# Substitutions in a minibinder against a DUF4325 domain-containing protein

Our target was a DUF4325 domain-containing protein from Clostridium intestinale.

Target sequence: MKIKIGFENEDGSEEIKVFESLKLKGRALRRYLEVQDVLEDAQRVGTFNTSHFDLMMEFIVECFGNKFTTDELLDGVDIEDIYLHYKTLSKEIQDKTTKKMKNISKN

Starting binder: MLELYRRLLREAEEYAERGEYQKAKMLAAQNLGYFLFSDLMDRLKEVAAKKDREGDEEKYARDFAEAFIEHLEKEVARMAS

Computed backbone of the complex, before any changes:
């Protein structure tokens, strides 16, 4: 998965950099399950706040190998795109997990 | 949650009625955390992909806001039944 992040130059202009996610392995799955439990509970009870938003951003940064910070993500990506990027990562992990579980059950 | 969704729906509809789609989109964006695991996110991905292909910012804001409003209408109806 690739994302674009804007970085402000000294003259006030913006430079767009493109980043690619790591290959999502077992560490990413474990981290995803931890993050998803917290975010699902927050959505279910209607208590989504800044700590949940920060946790979502931390997950994105981790999936990209810490090549940028949560501050850089927050400053360089539109709010709706941060949520959409999380959804894309979530779906990639879910699709790999679902495919793996089907293969195990066939065996 | 019903009270929150009713308030968001009312506010988004008011912006849309006045043609203020950028404000309706910003309202939706600020509240997407409540919808993170819903079908709304899949629809918004399609809206964003269309904006990337066509580059029409005003249409993007309108489509985004309409998706949000339609989703809220369904959820309010479901939760009120």
């Amino acid at each position: 998965m690739k994302i674009k992040i804007g970085f402000e130059n000294e003259d006030g202009s913006e430079e767009i950099k493109v980043f690619e996610s790591l290959k999502l392995k077992g560490r990413a799955l474990r981290r995803y399950l931890e993050v998803q439990d917290v975010l699902e509970d927050a959505q279910r009870v209607g208590t989504f706040n800044t700590s949940h938003f920060d946790l979502m951003m931390e997950f994105i940064v981790e999936c990209f190998g810490n090549k940028f910070t949560t501050d850089e993500l927050l400053d360089g990506v539109d709010i709706e795109d941060i949520y959409l990027h999380y959804k894309t990562l979530s779906k990639e992990i879910q699709d790999k997990t679902t495919k793996k579980m089907k293969n195990i059950s066939k065996n | 949650m019903l009270e929150l969704y009713r308030r968001l729906l009312r506010e988004a509809e008011e912006y849309a009625e006045r043609g203020e789609y950028q404000k309706a989109k910003m309202l939706a964006a600020q509240n997407l955390g409540y919808f993170l695991f819903s079908d709304l996110m899949d629809r918004l991905k399609e809206v964003a992909a269309k904006k990337d292909r066509e580059g029409d910012e005003e249409k993007y804001a309108r489509d985004f806001a309409e998706a949000f409003i339609e989703h809220l209408e369904k959820e309010v109806a479901r939760m009120a039944s």

Every structure and outcome here was computed, with no binding measurement behind it.

## E17R, K45L and V76I

The first mutant changed the binder's E to R at position 17, K to L at 45 and V to I at 76. Predicted verdict: a gain over the start.

On helix 3, K45 had only grazed the target, whereas L45 packed against target L84 and K87, plausibly a better setting for leucine than for another positive charge. Binder D42 also gained a salt bridge to target K91. Positions 17 and 76 made no lasting contact, though they may have contributed. This mutant became the reference, the design on which we built.

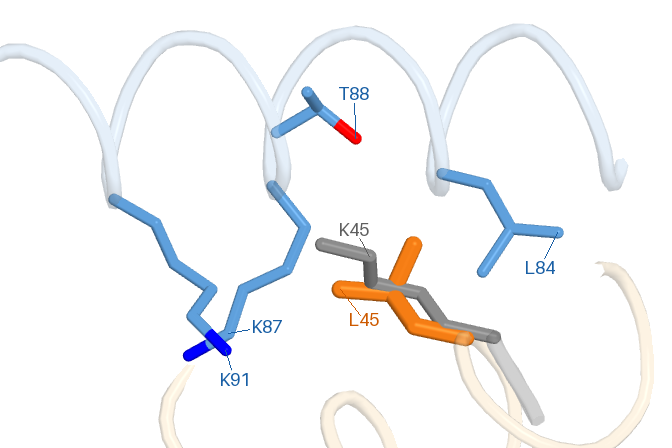
K45L is shown near target L84, K87, T88 and K91, with the old side chain gray, the new one orange and target residues blue. Throughout, dashed lines are the polar contacts of just the one model drawn; the discussion ignores those that don't recur across predictions.

## G33E, L36F and F64L

Where we changed G to E at position 33, L to F at 36 and F to L at 64, predicted affinity fell sharply.

Binder L36 had rested against target M56 and Y86, and binder F64 against target E80. The mutant could not be placed reliably. Perhaps glutamate crowded the spot where glycine had brushed target Q43, F48 and Y83.

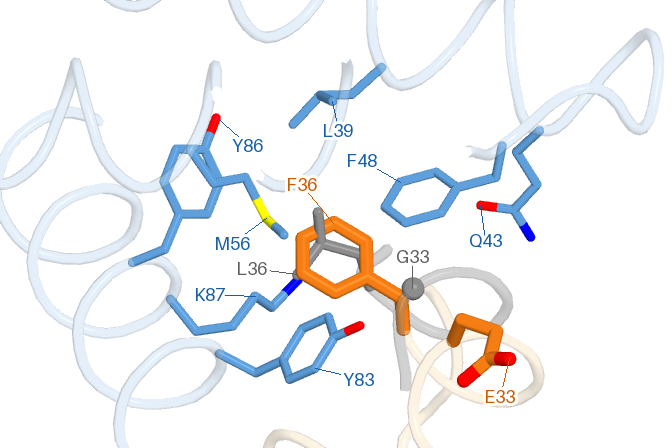
L36F and G33E are shown with target Q43, F48, M56, Y83 and Y86.

## A29M, G33S and L44R

With A to M at position 29, G to S at 33 and L to R at 44, modelled binding seemed far weaker than for the reference.

Binder A29 had packed against target E80, and binder L44 had skimmed target L84. No dependable complex emerged, so crowding by the longer side chains remained a guess.

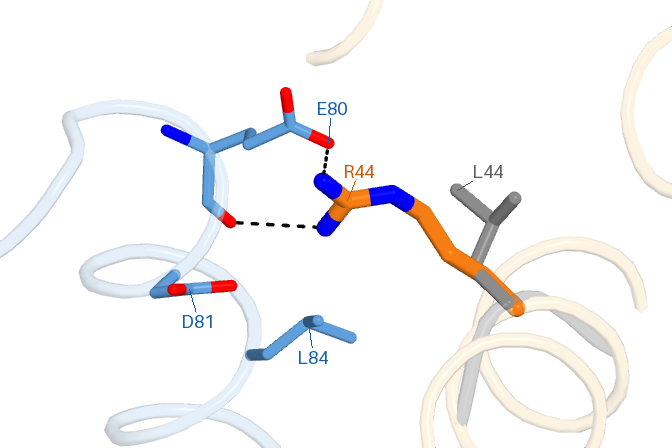
L44R is shown with target E80, D81 and L84.

## M1F, L36F and L45F

Per the model, M to F at position 1 with L to F at 36 and 45 probably impaired recognition severely.

The binder's placement became uncertain. Both leucines had been packed against the target, and rigid rings may have fitted those sites poorly.

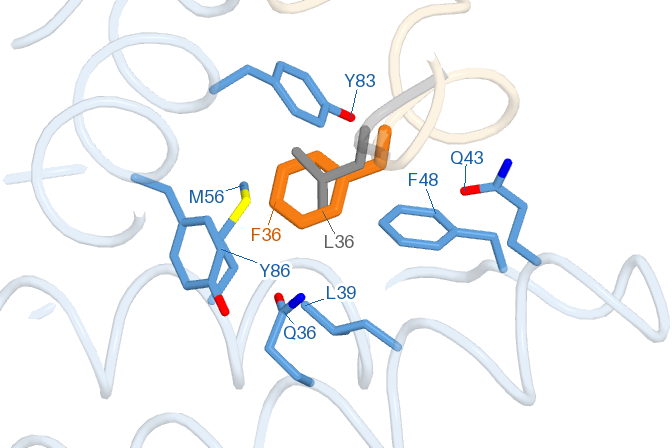
L36F is shown with target F48, M56, Y83 and Y86.

## A29L, F37Y and M41L

Next came A to L at position 29, F to Y at 37 and M to L at 41. Computed verdict: a large loss.

Binder Y37 gained a hydrogen bond to target Y86 but gave up packing against target Q43. Binder L41 reached target K87 alone, where methionine had also covered target Y83 and L84, and binder L32 lost target E80. The new bond apparently could not repay the lost packing.

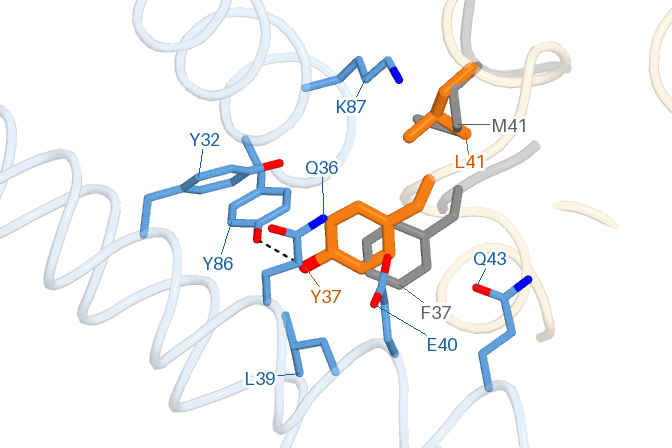
F37Y and M41L are shown with target Q36, L39, E40, Q43, Y86 and K87.

## G33A, F37H and A48L

When we changed G to A at position 33, F to H at 37 and A to L at 48, expected affinity dropped steeply.

Locally, things looked fine: A33 met target F48 and Y83, H37 hydrogen-bonded to target Q43, and L48 met target L84. But binder Y34 lost target G46 and F48, and binder L36 lost target M56, suggesting that the new contacts unseated their neighbours.

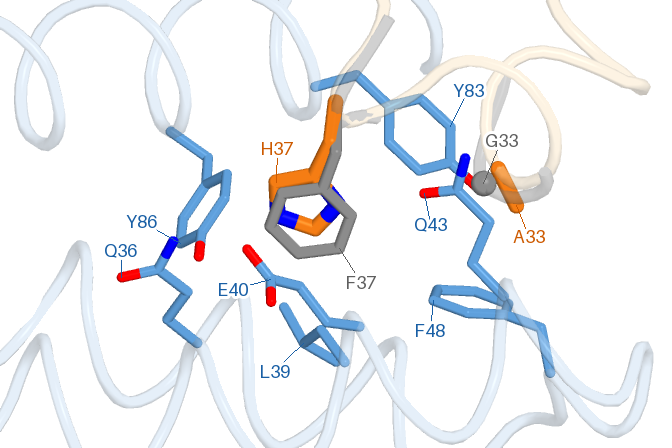
F37H and G33A are shown with target L39, E40, Q43, F48 and Y83.

## F37I, L44A and L45F

Predicted binding for F to I at position 37, L to A at 44 and L to F at 45 lay far below the reference.

Binder F37 had covered target Q36, L39, E40 and Q43. Altering that patch and helix 3 together may have been too much, but there was no trustworthy structure to check.

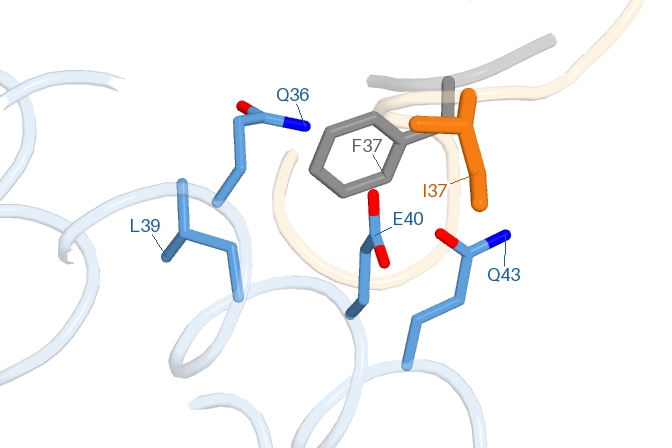
F37I is shown with target Q36, L39, E40 and Q43.

## K25H and L32F

According to the model, K to H at position 25 with L to F at 32 probably damaged recognition badly.

Binder K25 had formed a salt bridge with target E80, and binder L32 had nestled against target E80 and Y83. The mutant found no clear seat. Histidine, shorter and mostly neutral, would struggle to keep that bridge.

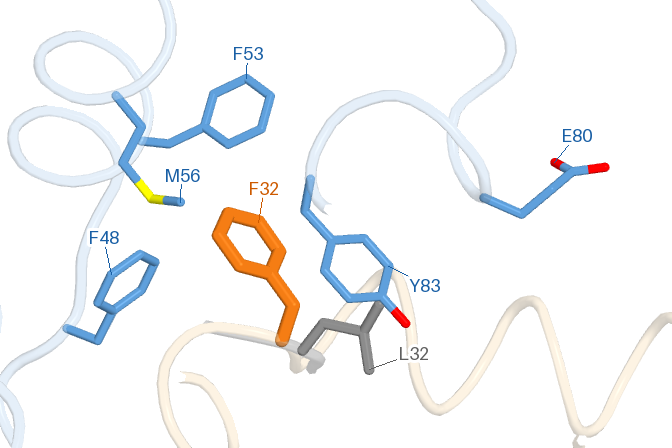
L32F is shown with target F48, F53, M56, E80 and Y83.

## L44F and A48I

We then tried L to F at position 44 and A to I at 48. Predicted verdict: a heavy loss.

Both original residues had lightly touched target L84. The mutant's pose was unresolved, possibly because helix 3 had little room for ringed or branched bulk there.

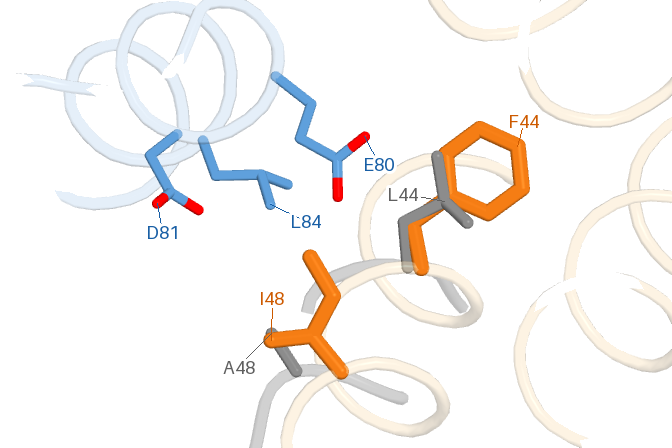
A48I and L44F are shown with target E80, D81 and L84.

## L32Y, F37W and F64W

With L to Y at position 32 and F to W at 37 and 64, computed affinity plunged.

All the replaced residues had already packed against the target. Larger aromatics may have overfilled those sites, although no convincing complex showed how.

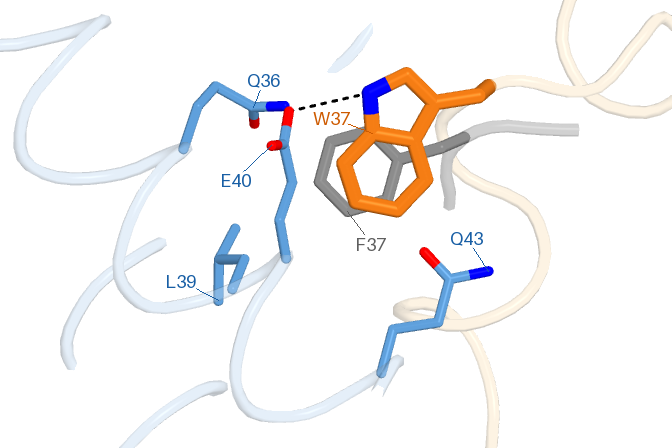
F37W is shown with target Q36, L39, E40 and Q43.

## K25H, Y34L and L36R

For K to H at position 25, Y to L at 34 and L to R at 36, modelled binding seemed much weaker than the reference's.

No reliable pose formed. The substitutions plausibly cost the bridge to target E80 and the ring against target G46 and F48, while bringing charge toward the nonpolar target M56.

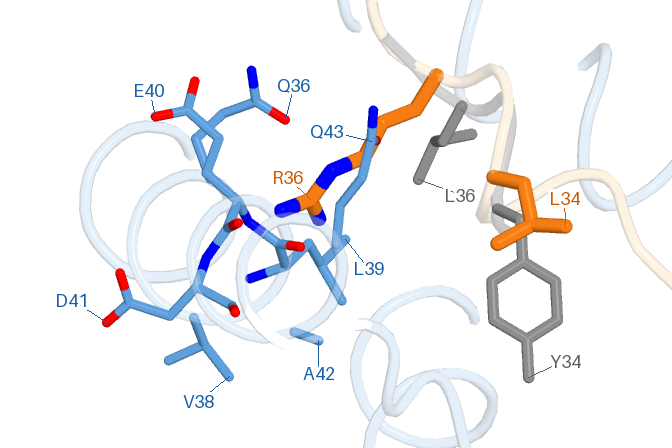
L36R and Y34L are shown with the mutant laid onto the earlier design's pose, alongside target Q36, L39, E40 and Q43.

## L32M, F37V and Y60A

Per the model, L to M at position 32, F to V at 37 and Y to A at 60 probably weakened recognition greatly.

Binder M32 kept leucine's partners, and binder Y34 added target T47. However, V37 no longer reached target Q36 or L39, and A60 lost tyrosine's light touch on target E80, D81 and L84. The smaller side chains may have left gaps.

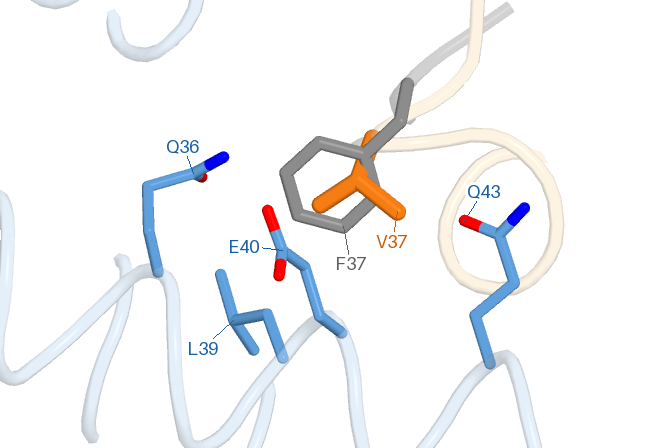
F37V is shown with target Q36, L39, E40 and Q43.

## A29G, L44D and Y60D

This mutant carried A to G at position 29, L to D at 44 and Y to D at 60. Computed verdict: a large loss.

Without a credible pose, we could only infer that glycine loosened helix 2, or that target E80 and D81 repelled the aspartates.

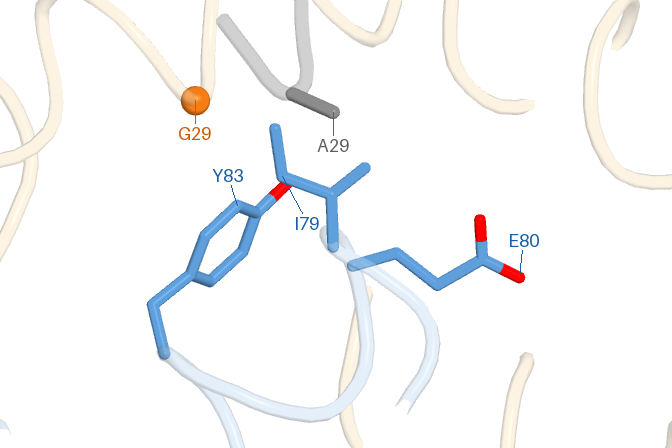
A29G is shown with target I79, E80 and Y83.

## M1P, Y34F and F37N

Where we changed M to P at position 1, Y to F at 34 and F to N at 37, predicted affinity climbed.

In the binder's loop, N37 traded broad packing for a hydrogen bond to target Q36, and an amide may suit that largely polar patch. Binder F34 kept target F48 and shifted from target G46 to T47, while position 1 still grazed target G46. No substitution could take sole credit, and all three entered the reference.

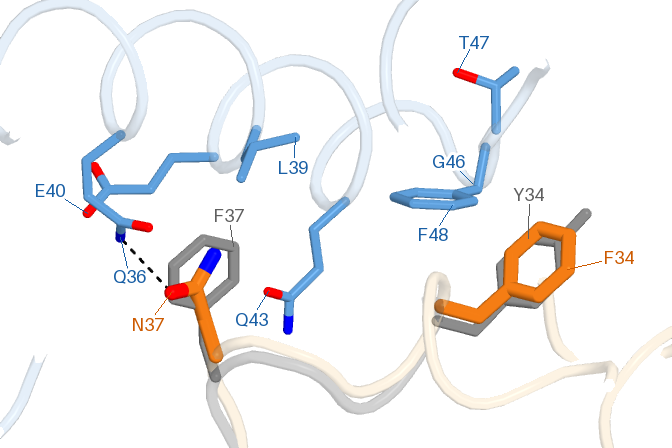
F37N and Y34F are shown with target Q36, Q43, G46, T47 and F48.

## L32P, N37Q and Y60T

With L to P at position 32, N to Q at 37 and Y to T at 60, expected binding fell far short of the new reference.

The binder had no settled placement. Proline may have distorted helix 2 where leucine had met target E80 and Y83.

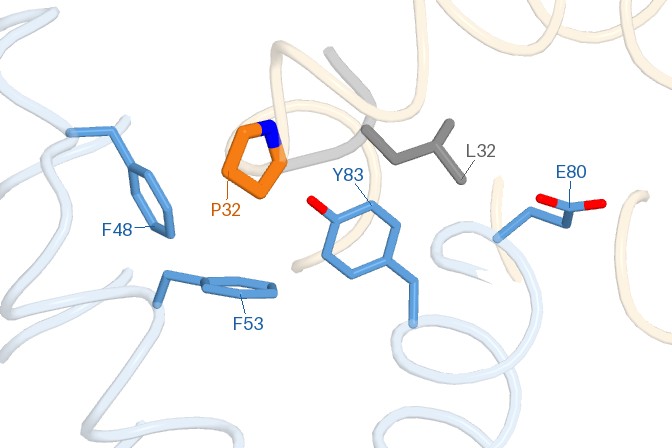
L32P is shown with target F48, F53, E80 and Y83.

## A48K and A77P

By the model's account, A to K at position 48 with A to P at 77 probably enhanced recognition.

Binder A48 had scarcely reached target L84. Lysine packed against it and formed a salt bridge with target D81, using both its hydrocarbon stem and its charged tip. Binder P1 also settled against target G46. Position 77 made no stable contact, so K48 was the likelier, though unproven, cause. Both substitutions joined the reference.

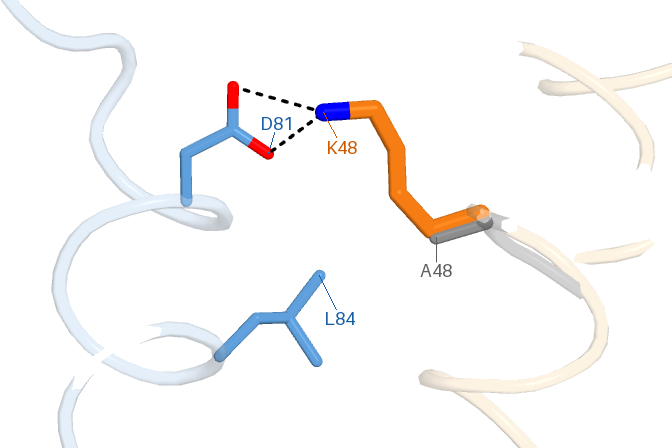
A48K is shown with target D81 and L84.

## G33R, N37T and L44Y

We tested G to R at position 33, N to T at 37 and L to Y at 44. Predicted verdict: a steep loss.

Binder N37 by now hydrogen-bonded to target Q36 and Q43, and threonine kept only the latter. R33 packed against target F48 and Y83, while Y44 merely brushed target L84. Binder M26, F34 and Y60 gained contacts, but binder P1 and F34 lost target G46, and binder A29 lost target E80. The binder may have shifted to accommodate arginine.

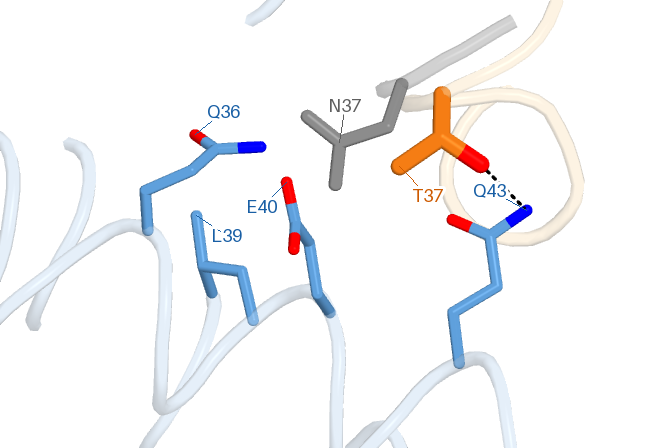
N37T is shown with target Q36, L39, E40 and Q43.

## Y5F, R18K and Q22E

With Y to F at position 5, R to K at 18 and Q to E at 22, computed affinity was roughly preserved.

None of these positions held a steady target contact before or after, and the reference stayed unchanged.

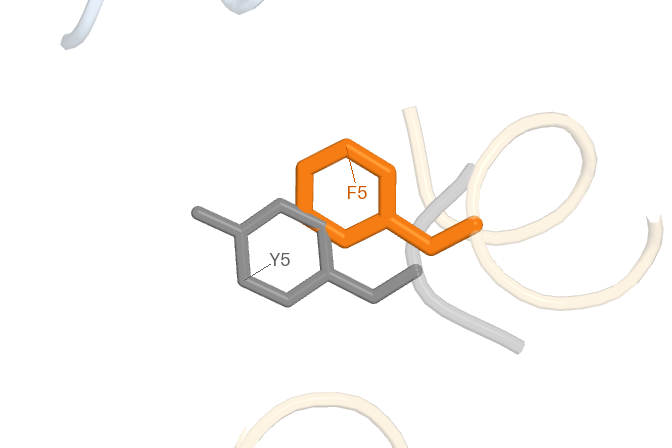
Y5F is shown with no target residue close enough to draw.

## A29F, L32N and N37Q

For A to F at position 29, L to N at 32 and N to Q at 37, predicted binding seemed far weaker than for the reference.

The complex could not be modelled with confidence. F29 may have crowded target E80, N32 offered less nonpolar surface to target Y83, and Q37 may have overshot asparagine's hydrogen bonds.

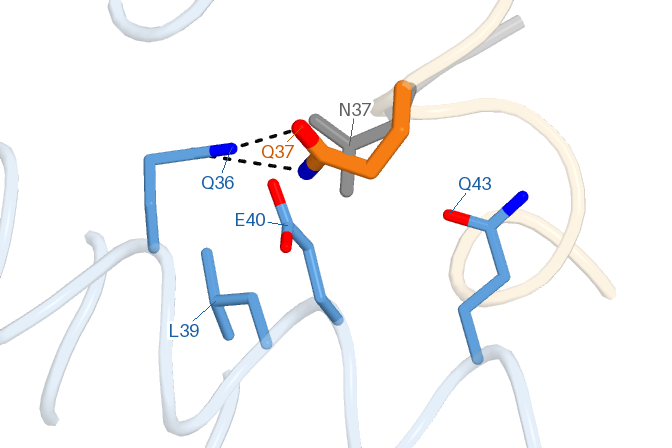
N37Q is shown with target Q36, L39, E40 and Q43.

## M1P, E17R, Y34F, F37N, K45L, A48K, V76I and A77P together

The best design carried these substitutions. It was predicted to bind far better than the start, with a confidently modelled interface.

Final binder: PLELYRRLLREAEEYARRGEYQKAKMLAAQNLGFFLNSDLMDRLLEVKAKKDREGDEEKYARDFAEAFIEHLEKEIPRMAS

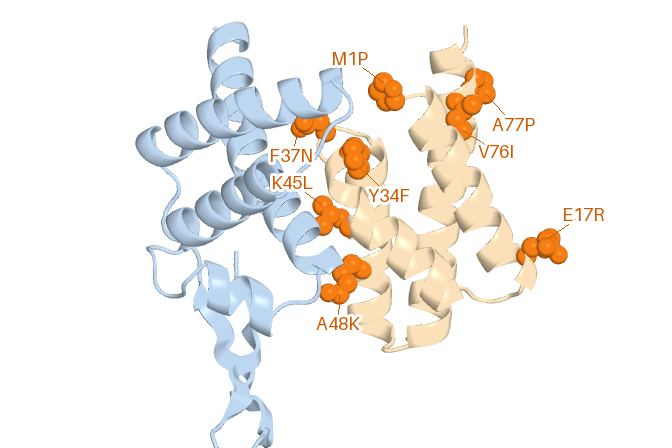
The whole final complex is shown with the target pale blue, the binder pale orange and side chains that differ from the start as orange spheres.

So what did this target want? The predictions favored matched charges: binder K25 against target E80, binder K48 against target D81, and binder D42 against target K87 and K91. They favored nonpolar packing from binder A29, L32 and F64 around target E80, and from binder M41 and L45 along target L84 and K87. They also favored binder P1 by target G46, a ring at 34 over target G46, T47 and F48, leucine at 36 against target F48, M56 and Y83, and a short amide at 37 for target Q36 and Q43.

Because substitutions always came in groups, the warnings were tentative. The predictions disfavored every mutant that replaced binder G33, even with alanine, and every one that altered binder K25, A29, L32, L36, L44 or Y60. Above all, they argued against adding bulk where side chains already packed, or buying a new contact at the cost of established ones.